Editing a nanobody against chemotaxis protein CheW

The target is the bacterial chemotaxis protein CheW: MGMKDIIMFEIDEERYGFPIDFVREVVEVPKIMPVPETPDFLLGIINLRGEILAVIDTKMRLGLSKTQVDDMSKLIIVESDEHKAGFLVRKLPSVIHIDEEKIVDENFSLSPKVDAKYIAGVVEEEFLVILRPEKLLSVNVD

The starting binder is a nanobody, numbered sequentially along its chain: DVQLQASGGGSVQAGGSLRLSCVASQNIIEVASLGWYRQVPGSQRERVALIWRRLTKYAGSVEGRFTISRDNAKNSIYLQMNNLKPEDSAVYYCRASDSGDYWGQGTQVTVSS

Computed backbone of the complex, before any changes:
């Protein structure tokens, strides 16, 4: 039995997280340059130390309302396979250490607002919805 | 490091009420995941009630009878236990979780038939 590290953040007083294995860093939000004819959840692109990355509104990507970008905003840089992007969150996220045995992945009370395809599991004791970053990075833009 | 001090246990007749309290040594009650658990000797510790922000969850056996709450100003977690039954007899432990996982030392509840 192992422990799983989750980078945890809040949306509308609900707790979400990404498995840390997918997370590269958390940064301040650089200037976002809009890109036309992209899905609504794609806020634009940034230049992060010479690397061009898409910026995803995490809240909109989950099917919720748009996030306001402000000085409290942070980007969680997420990578899976050949896809890498920044996920916008409003506050500095934190890391929580979860006993894998406590993660429930079926027949649990899911967040009614978020599509189950984006959910890897739930930790009821932490009120935590663990997301599937690979599903969130999969954008239909070609 | 966070220390939790549980209190409020005691003996009561079936149908009675008790209120458990748990005081944290640091101001983490507002942001932490909080809970009450109970254990009967020889059994595993079971979840009784959980709270985080405005969300609560209860074990089915206590729903409608127990209420978890918190007071951020007093760094305290509470469990109001109404209509107590003999099967509610146990040692009750409070828990707080944020970056660490912290447990109270327990308080005994004994319900006589």
């Amino acid at each position: 039995m192992g422990m799983k590290d989750i980078i945890m953040f809040e949306i509308d007083e609900e707790r979400y997280g990404f498995p840390i294995d997918f997370v590269r860093e958390v940064v301040e939000v650089p200037k976002i340059m809009p890109v036309p004819e992209t899905p609504d959840f794609l806020l634009g692109i940034i230049n992060l130390r010479g690397e061009i990355l898409a910026v995803i509104d995490t809240k909109m990507r989950l099917g919720l309302s748009k996030t306001q970008v402000d000085d409290m905003s942070k980007l969680i840089i997420v990578e899976s396979d050949e896809h890498k992007a920044g996920f916008l969150v409003r506050k500095l996220p934190s890391v929580i250490h979860i006993d894998e045995e406590k993660i429930v992945d079926e027949n649990f009370s899911l967040s009614p607002k978020v599509d189950a395809k984006y959910i890897a599991g739930v930790v009821e004791e932490e009120f935590l919805v663990i997301l599937r970053p690979e599903k969130l990075l999969s954008v239909n833009v070609d | 490091d966070v220390q939790l001090q549980a209190s409020g246990g005691g003996s009561v007749q079936a149908g009675g009420s008790l209120r458990l309290s748990c005081v944290a040594s640091q101001n983490i009650i507002e942001v932490a995941s909080l809970g009450w658990y109970r254990q009967v000797p020889g059994s595993q510790r079971e979840r009784v009630a959980l709270i985080w922000r405005r969300l609560t969850k209860y074990a089915g056996s206590v729903e409608g009878r127990f209420t978890i709450s918190r007071d951020n100003a007093k760094n305290s977690i509470y469990l109001q236990m109404n209509n107590l039954k003999p099967e509610d007899s146990a040692v009750y432990y409070c828990r707080a979780s944020d970056s660490g996982d912290y447990w109270g030392q327990g308080t005994q509840v004994t319900v006589s038939s």

All structures and outcomes below are computed predictions, and none has been tested by experiment.

The first design makes two edits to the binder, L to Y at position 50 in CDR2 and R to Q at position 95 in CDR3. The starting binder, for now the running best, has no reliable placement on the target, so neither old residue has known contacts. Assuming the binder acquires both edits, the complex is predicted to be less stable. The placement stays uncertain and offers no explanation, and the pair is dropped.

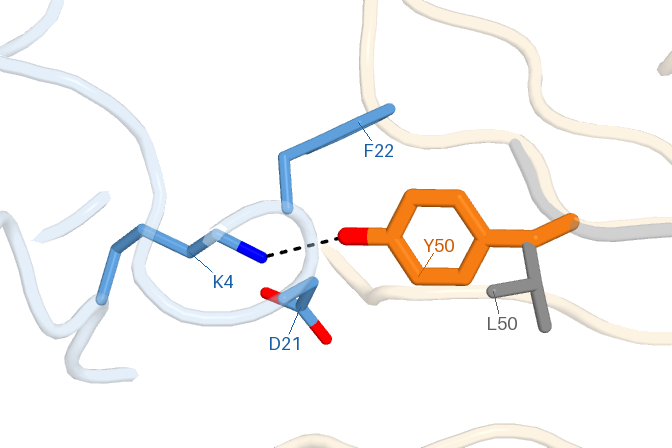
L to Y at position 50 near target K4, D21 and F22, with the old binder laid onto the new pose and, as in all close-ups, the old side chain gray, the new one orange and target residues blue. Only one of the repeated predictions is pictured each time, with dashes for its possible hydrogen bonds; the discussion ignores those that don't recur across predictions.

The second design changes S to Q at position 97 in CDR3, where the serine has no established partner. If this edit is introduced, the predicted verdict for binding is impairment. Glutamine is also polar but reaches farther, and its extra length may be hard to accommodate, although no trustworthy pose shows this. S97 stays.

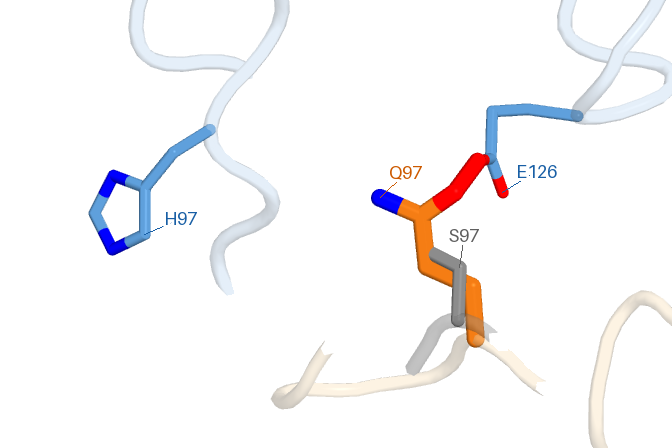
S to Q at position 97, with target H97 and E126.

The third design combines V to Q at position 31 in CDR1 with I to F at position 51 in CDR2. What the two aliphatic residues touch is unknown. Adding these edits should make binding weaker. The binder still finds no definite site, and the loss cannot be assigned to either of the larger side chains. Neither is kept.

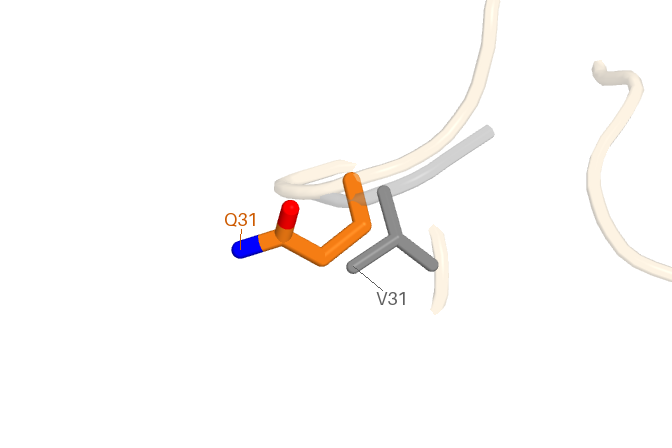
V to Q at position 31, with no target residue close enough to be drawn.

The fourth design changes L to F at position 50, whose contacts remain undefined. With this edit, the complex is expected to be less stable. Phenylalanine keeps the position hydrophobic but replaces a branched chain with a larger, flat ring. Shape may therefore matter here, though the pose is too uncertain to tell. The leucine is retained.

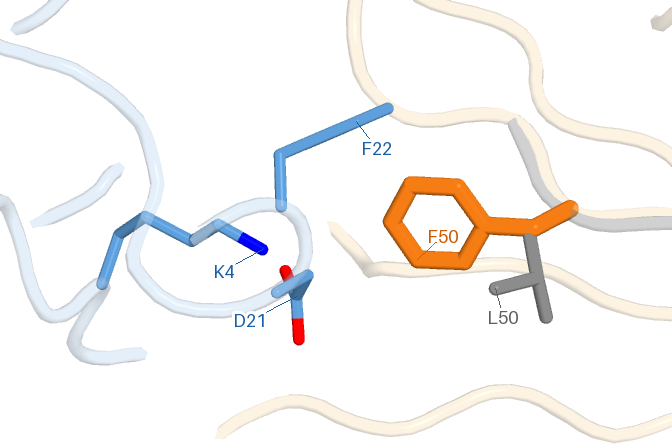
L to F at position 50 near target K4, D21 and F22, with the old binder laid onto the new pose.

The fifth design pairs S to T at position 33 in CDR1 with S to Y at position 97. Neither serine can yet be matched to a target residue. If both edits are introduced, the computed verdict is impaired binding. Each keeps a hydroxyl while adding bulk, but no dependable contacts emerge to show whether that bulk is responsible. Both are discarded.

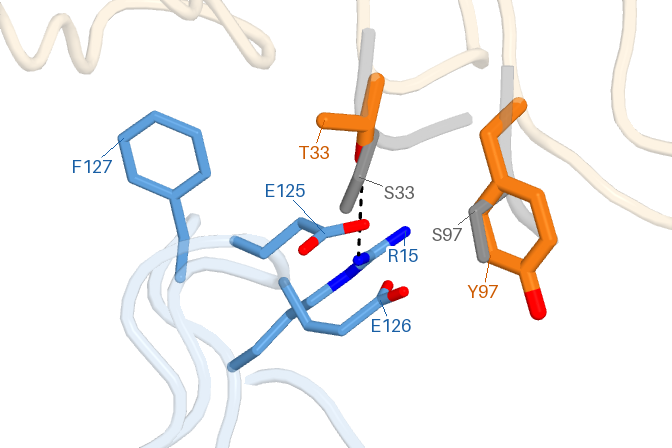
S to T at position 33 and S to Y at position 97, with target R15, E125, E126 and F127.

The sixth design makes L to Y at position 50 by itself, again replacing a leucine with no assigned contacts. Adding this edit should weaken binding. The pose remains unresolved, but tyrosine is now seen to be unfavorable without the accompanying edit of the first design. Since phenylalanine also loses, the ring is a likelier cause than the hydroxyl. The starting binder remains the running best.

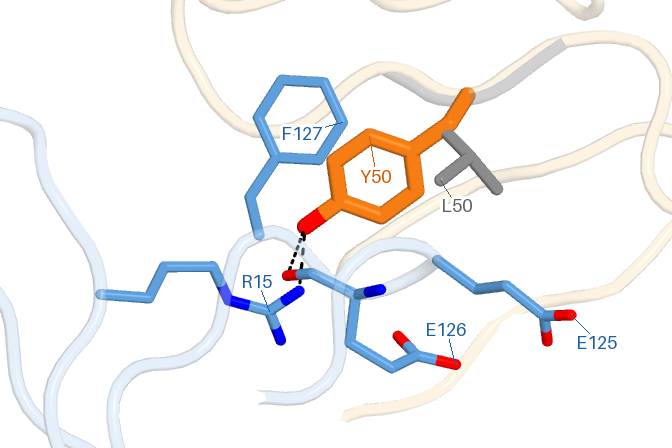
L to Y at position 50 near target R15, E125, E126 and F127, with the old binder laid onto the new pose.

The seventh design changes S to G at position 97, removing a side chain whose surroundings are still uncertain. Assuming the binder acquires this edit, the complex is predicted to be more stable. The binder now has a credible pose, in which G97 just grazes target E126. So faint a contact does not explain the gain. Perhaps the small size and backbone freedom of glycine let CDR3 settle, which would fit the losses with larger residues here. This design becomes the running best.

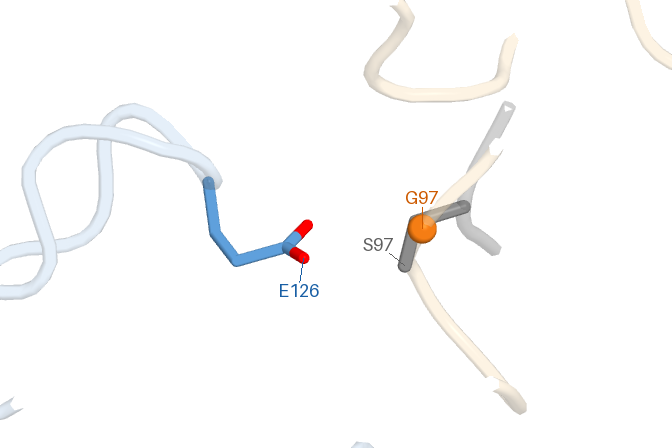
S to G at position 97, with target E126.

The eighth design edits two neighbors in CDR2, R to H at position 54 and L to N at position 55. Binder R54 forms a salt bridge with E13 in a target loop, and L55 rests against F127 in a target strand. If the pair is introduced, the predicted verdict is improved binding. H54 hydrogen bonds to E13, while N55 keeps the F127 contact and adds a hydrogen bond to the backbone of E13. Asparagine resembles leucine in size, but its amide can pair with an exposed backbone, which may help secure the loop. The contributions cannot be separated, and both edits are carried forward.

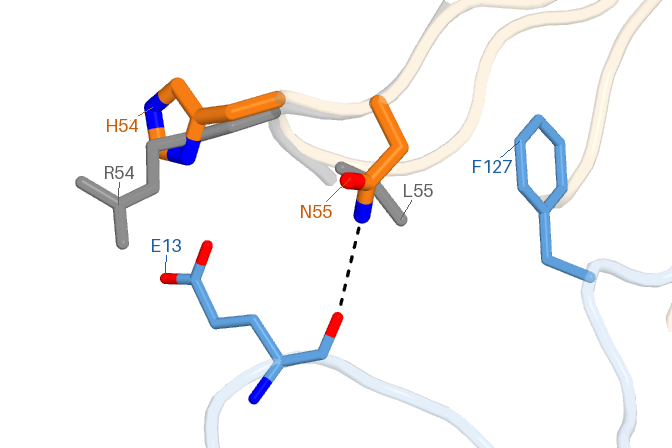
R to H at position 54 and L to N at position 55, with target E13 and F127.

The ninth design makes S to G at position 33 and R to N at position 95. Binder S33 hydrogen bonds to target R15 and E126 and lies against the latter. Binder R95 forms a salt bridge with E126, though it also sits near the like charge of target K102. Adding these edits should make binding far weaker. The binder loses its defined placement. Asparagine is too short and lacks the charge to replace that salt bridge, and glycine leaves no side chain against E126, so both may undermine the hold on this helical residue. The pair is rejected.

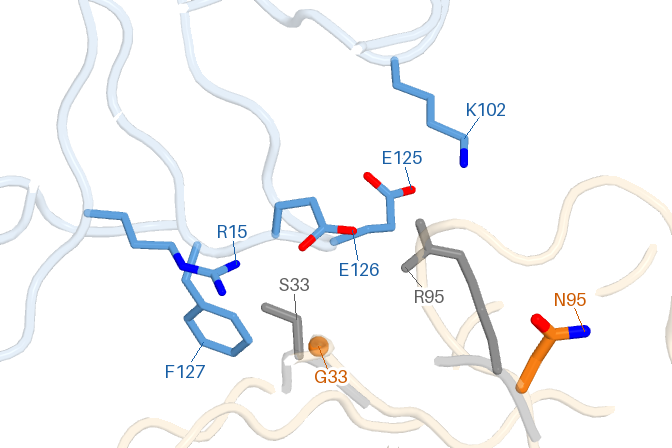
S to G at position 33 and R to N at position 95, with target R15, K102, E125, E126 and F127.

The tenth design combines S to Y at position 33 with D to Q at position 101 in CDR3. The serine bonds to target R15 and E126, while the aspartate only brushes target K102. Given both edits, the complex is expected to be much less stable. No reliable pose survives. A tyrosine ring could crowd the space that serine occupies, although the lost charge at position 101 may also contribute. The running best is unchanged.

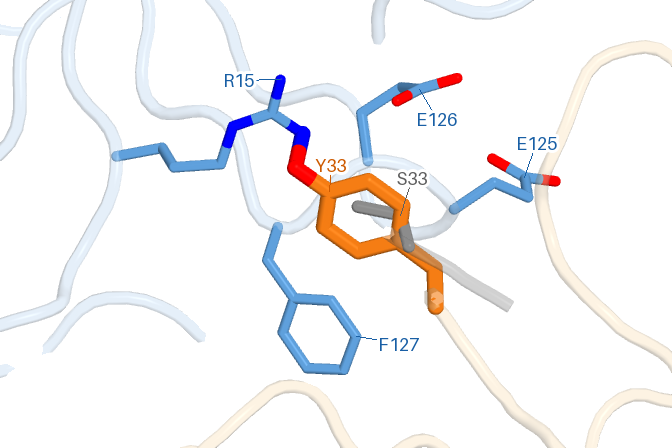
S to Y at position 33, with target R15, E125, E126 and F127.

The eleventh design makes N to I at position 55 and D to W at position 98 in CDR3. Binder N55 bonds to the target's E13 backbone and touches F127. Binder D98 forms a salt bridge with target R15 and a backbone hydrogen bond to E126, whose negative charge lies close to its own. If these edits are introduced, the computed verdict is severe impairment. The placement again becomes uncertain. Isoleucine has no amide to offer E13, and bulky tryptophan has no charge to offer R15, so either could be costly. Neither is adopted.

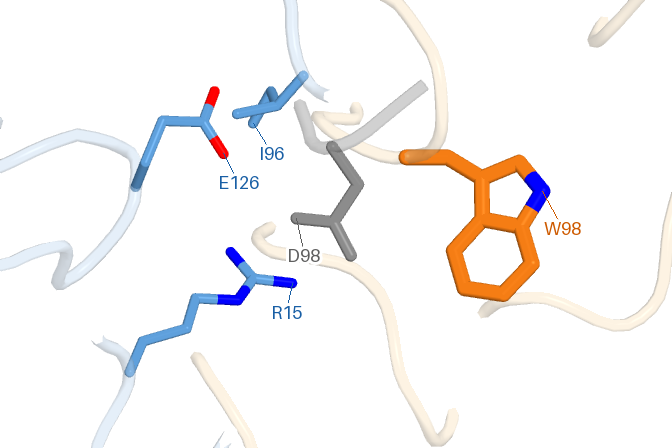
D to W at position 98, with target R15, I96 and E126.

The twelfth design pairs S to A at position 33 with W to Y at position 52 in CDR2. Binder S33 has its hydrogen bonds to target R15 and E126, and W52 lies across target E10, E13, E14, R15 and F127. Adding the two edits should make binding tighter. A33 gives up the hydrogen bonds but still nestles against E126. Y52 stays against R15 and F127 and hydrogen bonds to E10 and R15. A methyl group seems sufficient at position 33, and the smaller ring may fit well at position 52, but neither edit can claim the gain alone. Both enter the running best.

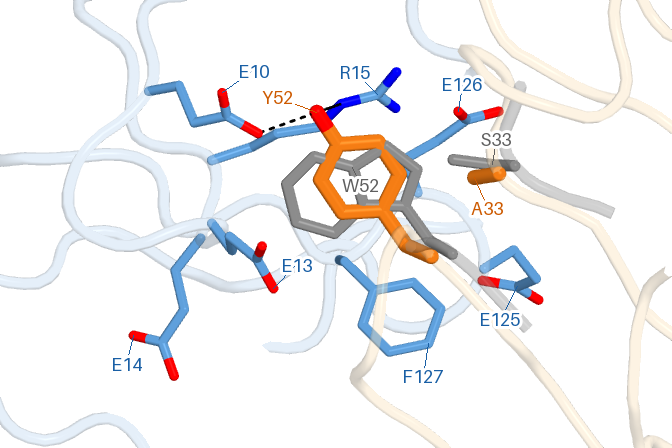
S to A at position 33 and W to Y at position 52, with target E10, E13, E14, R15, E125, E126 and F127.

The thirteenth design makes L to P at position 50 and D to N at position 101. In the running best, L50 leans on target F127 and D101 now forms a salt bridge with target K102. Assuming the binder acquires both edits, the complex is predicted to be far less stable. P50 still meets F127, but N101 hardly reaches K102. Elsewhere, binder R47 loses a salt bridge with target E125, and H54 loses its hydrogen bond to E13. Proline restricts the backbone and may displace these neighbors, though the edits are not tested apart. Both are dropped.

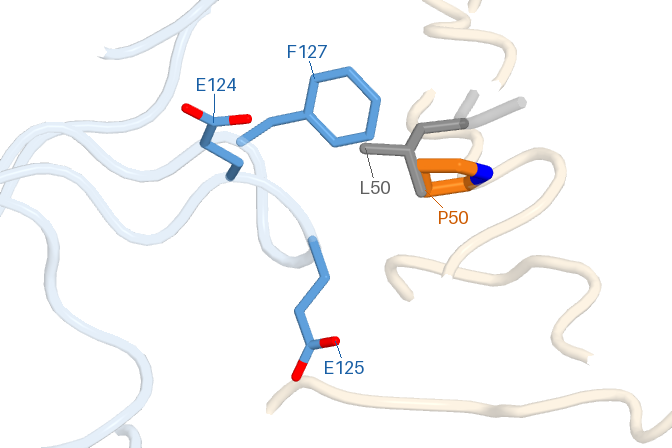
L to P at position 50, with target E124, E125 and F127.

The fourteenth design makes G to S at position 97, restoring the original residue, and D to E at position 101. Binder G97 only skims target E126, and D101 has its salt bridge with K102. If both edits are introduced, the predicted verdict is improvement. S97 hydrogen bonds to E126 and, through its backbone, to R15, whereas E101 makes only marginal contact with K102. Binder Y37 gains a hydrogen bond to target E125 and Y52 gains contact with E14, while the hydrogen bonds from Y52 to R15 and from the D98 backbone to E126 disappear.

The salt bridge with K102 thus looks dispensable. Serine may be small enough to fit and useful now that the surrounding residues have changed, although the edit at position 101 could account for the gain. A preference found in one background need not hold in another. Both edits are carried forward.

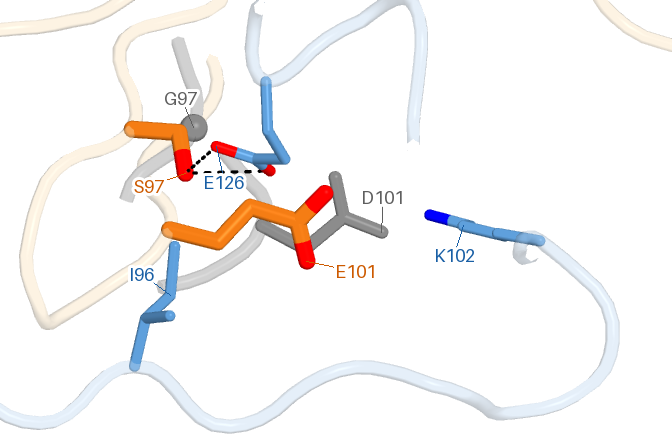
G to S at position 97 and D to E at position 101, with target I96, K102 and E126.

The fifteenth design combines Y to D at position 52 with S to G at position 99 in CDR3. Binder Y52 hydrogen bonds to target E10 and covers E13, E14, R15 and F127, while S99 lightly touches target V95 and H97. Adding these edits should make binding much weaker. D52 retains only the F127 contact, and G99 grazes target M8, V95 and I96. Binder R53 gains a salt bridge with E13, but D98 loses its bridge with R15. Replacing a broad ring with a short acid among glutamates is a plausible cause, although glycine may also loosen CDR3. The pair is not kept.

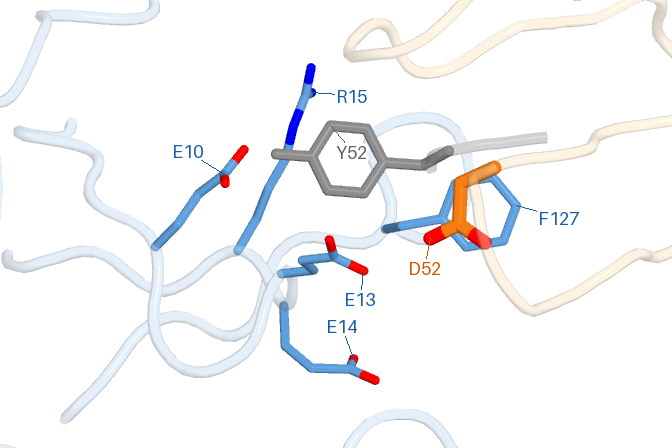
Y to D at position 52, with target E10, E13, E14, R15 and F127.

The sixteenth design makes A to W at position 33 and R to H at position 53 in CDR2. Binder A33 sits against target E126, and R53 forms a salt bridge with E10 while lying along E13. With both edits, the complex is expected to be far less stable. The binder can no longer be placed with confidence. Tryptophan probably overfills the alanine's space, and the shorter, mostly neutral histidine is a poor substitute in a salt bridge. Either could explain the loss, and both are discarded.

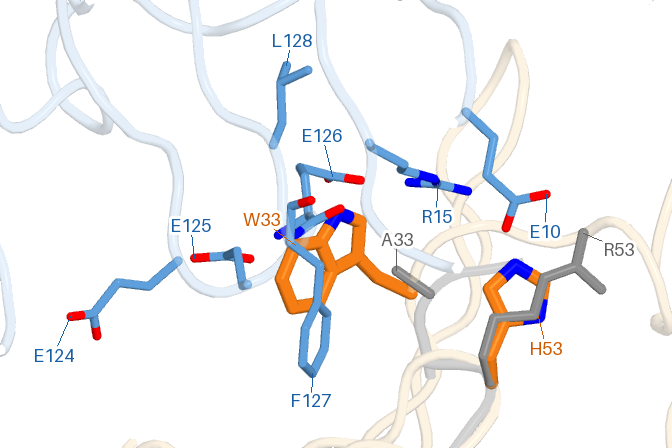
A to W at position 33 and R to H at position 53, with the variant laid onto the earlier pose near target E10, R15 and E124 through L128.

The seventeenth design changes L to R at position 50, where the leucine now rests against target E125 and F127. If this edit is introduced, the computed verdict is a large impairment of binding. The pose becomes unreliable, even though a positive charge might seem suited to the nearby glutamates. Taken with the aromatic and proline variants, this suggests a site that needs a moderately sized aliphatic side chain and an undistorted backbone. L50 stays.

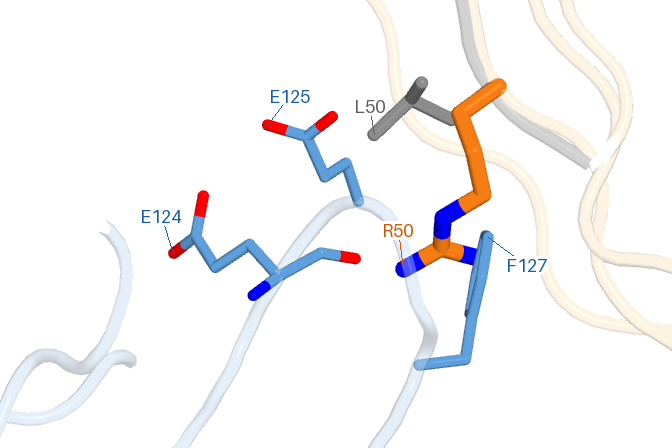
L to R at position 50, with the variant laid onto the earlier pose near target E124, E125 and F127.

The eighteenth design changes Y to F at position 52, removing the hydroxyl from a residue that hydrogen bonds to target E10 and covers E13, E14, R15 and F127. Adding this edit should leave binding about the same. F52 lies against all of these residues, including E10, without the hydrogen bond. The ring therefore appears to do most of the work, consistent with the loss in the design carrying aspartate. The running best keeps its tyrosine.

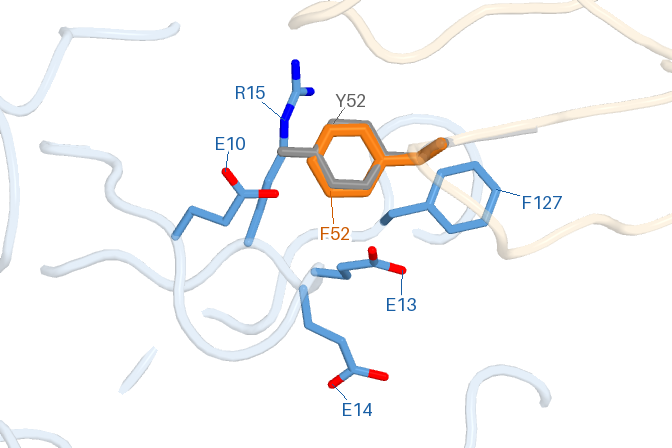
Y to F at position 52, with target E10, E13, E14, R15 and F127.

The best design overall is the fourteenth, which has a confidently modelled interface and is predicted to bind far better than the start. It carries S to A at position 33, W to Y at position 52, R to H at position 54, L to N at position 55 and D to E at position 101, with position 97 back at serine.

Its sequence is: DVQLQASGGGSVQAGGSLRLSCVASQNIIEVAALGWYRQVPGSQRERVALIYRHNTKYAGSVEGRFTISRDNAKNSIYLQMNNLKPEDSAVYYCRASDSGEYWGQGTQVTVSS

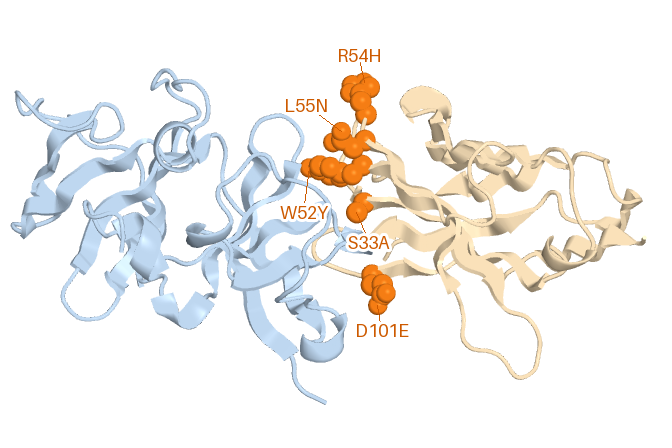
The whole final complex, with the target pale blue, the binder pale orange and the side chains that differ from the start as orange spheres.

The predictions favor a binder that covers target F127 and R15 while meeting the glutamates around them with basic or hydrogen-bonding groups. In CDR2, that means leucine at position 50 and tyrosine or phenylalanine at position 52, with K57 also against F127. Binder R53 pairs with target E10, and H54 and N55 hydrogen bond to E13. Target R15 takes a salt bridge from binder D98 and hydrogen bonds from the backbones of V31 and S97. Target E126 is met by R95 and by small residues at positions 33 and 97, best represented here by alanine and serine. Framework residues Y37 and R47 engage target E125 and E124, while a salt bridge to K102 appears optional.

The clearest things to avoid are aromatic residues or arginine at position 50 and glutamine at position 97, each predicted to weaken binding on its own in the background tried. Paired edits also argue, less decisively, against proline at position 50, bulk at position 33, an acid at position 52, and removal of the charges at positions 53, 95 and 98.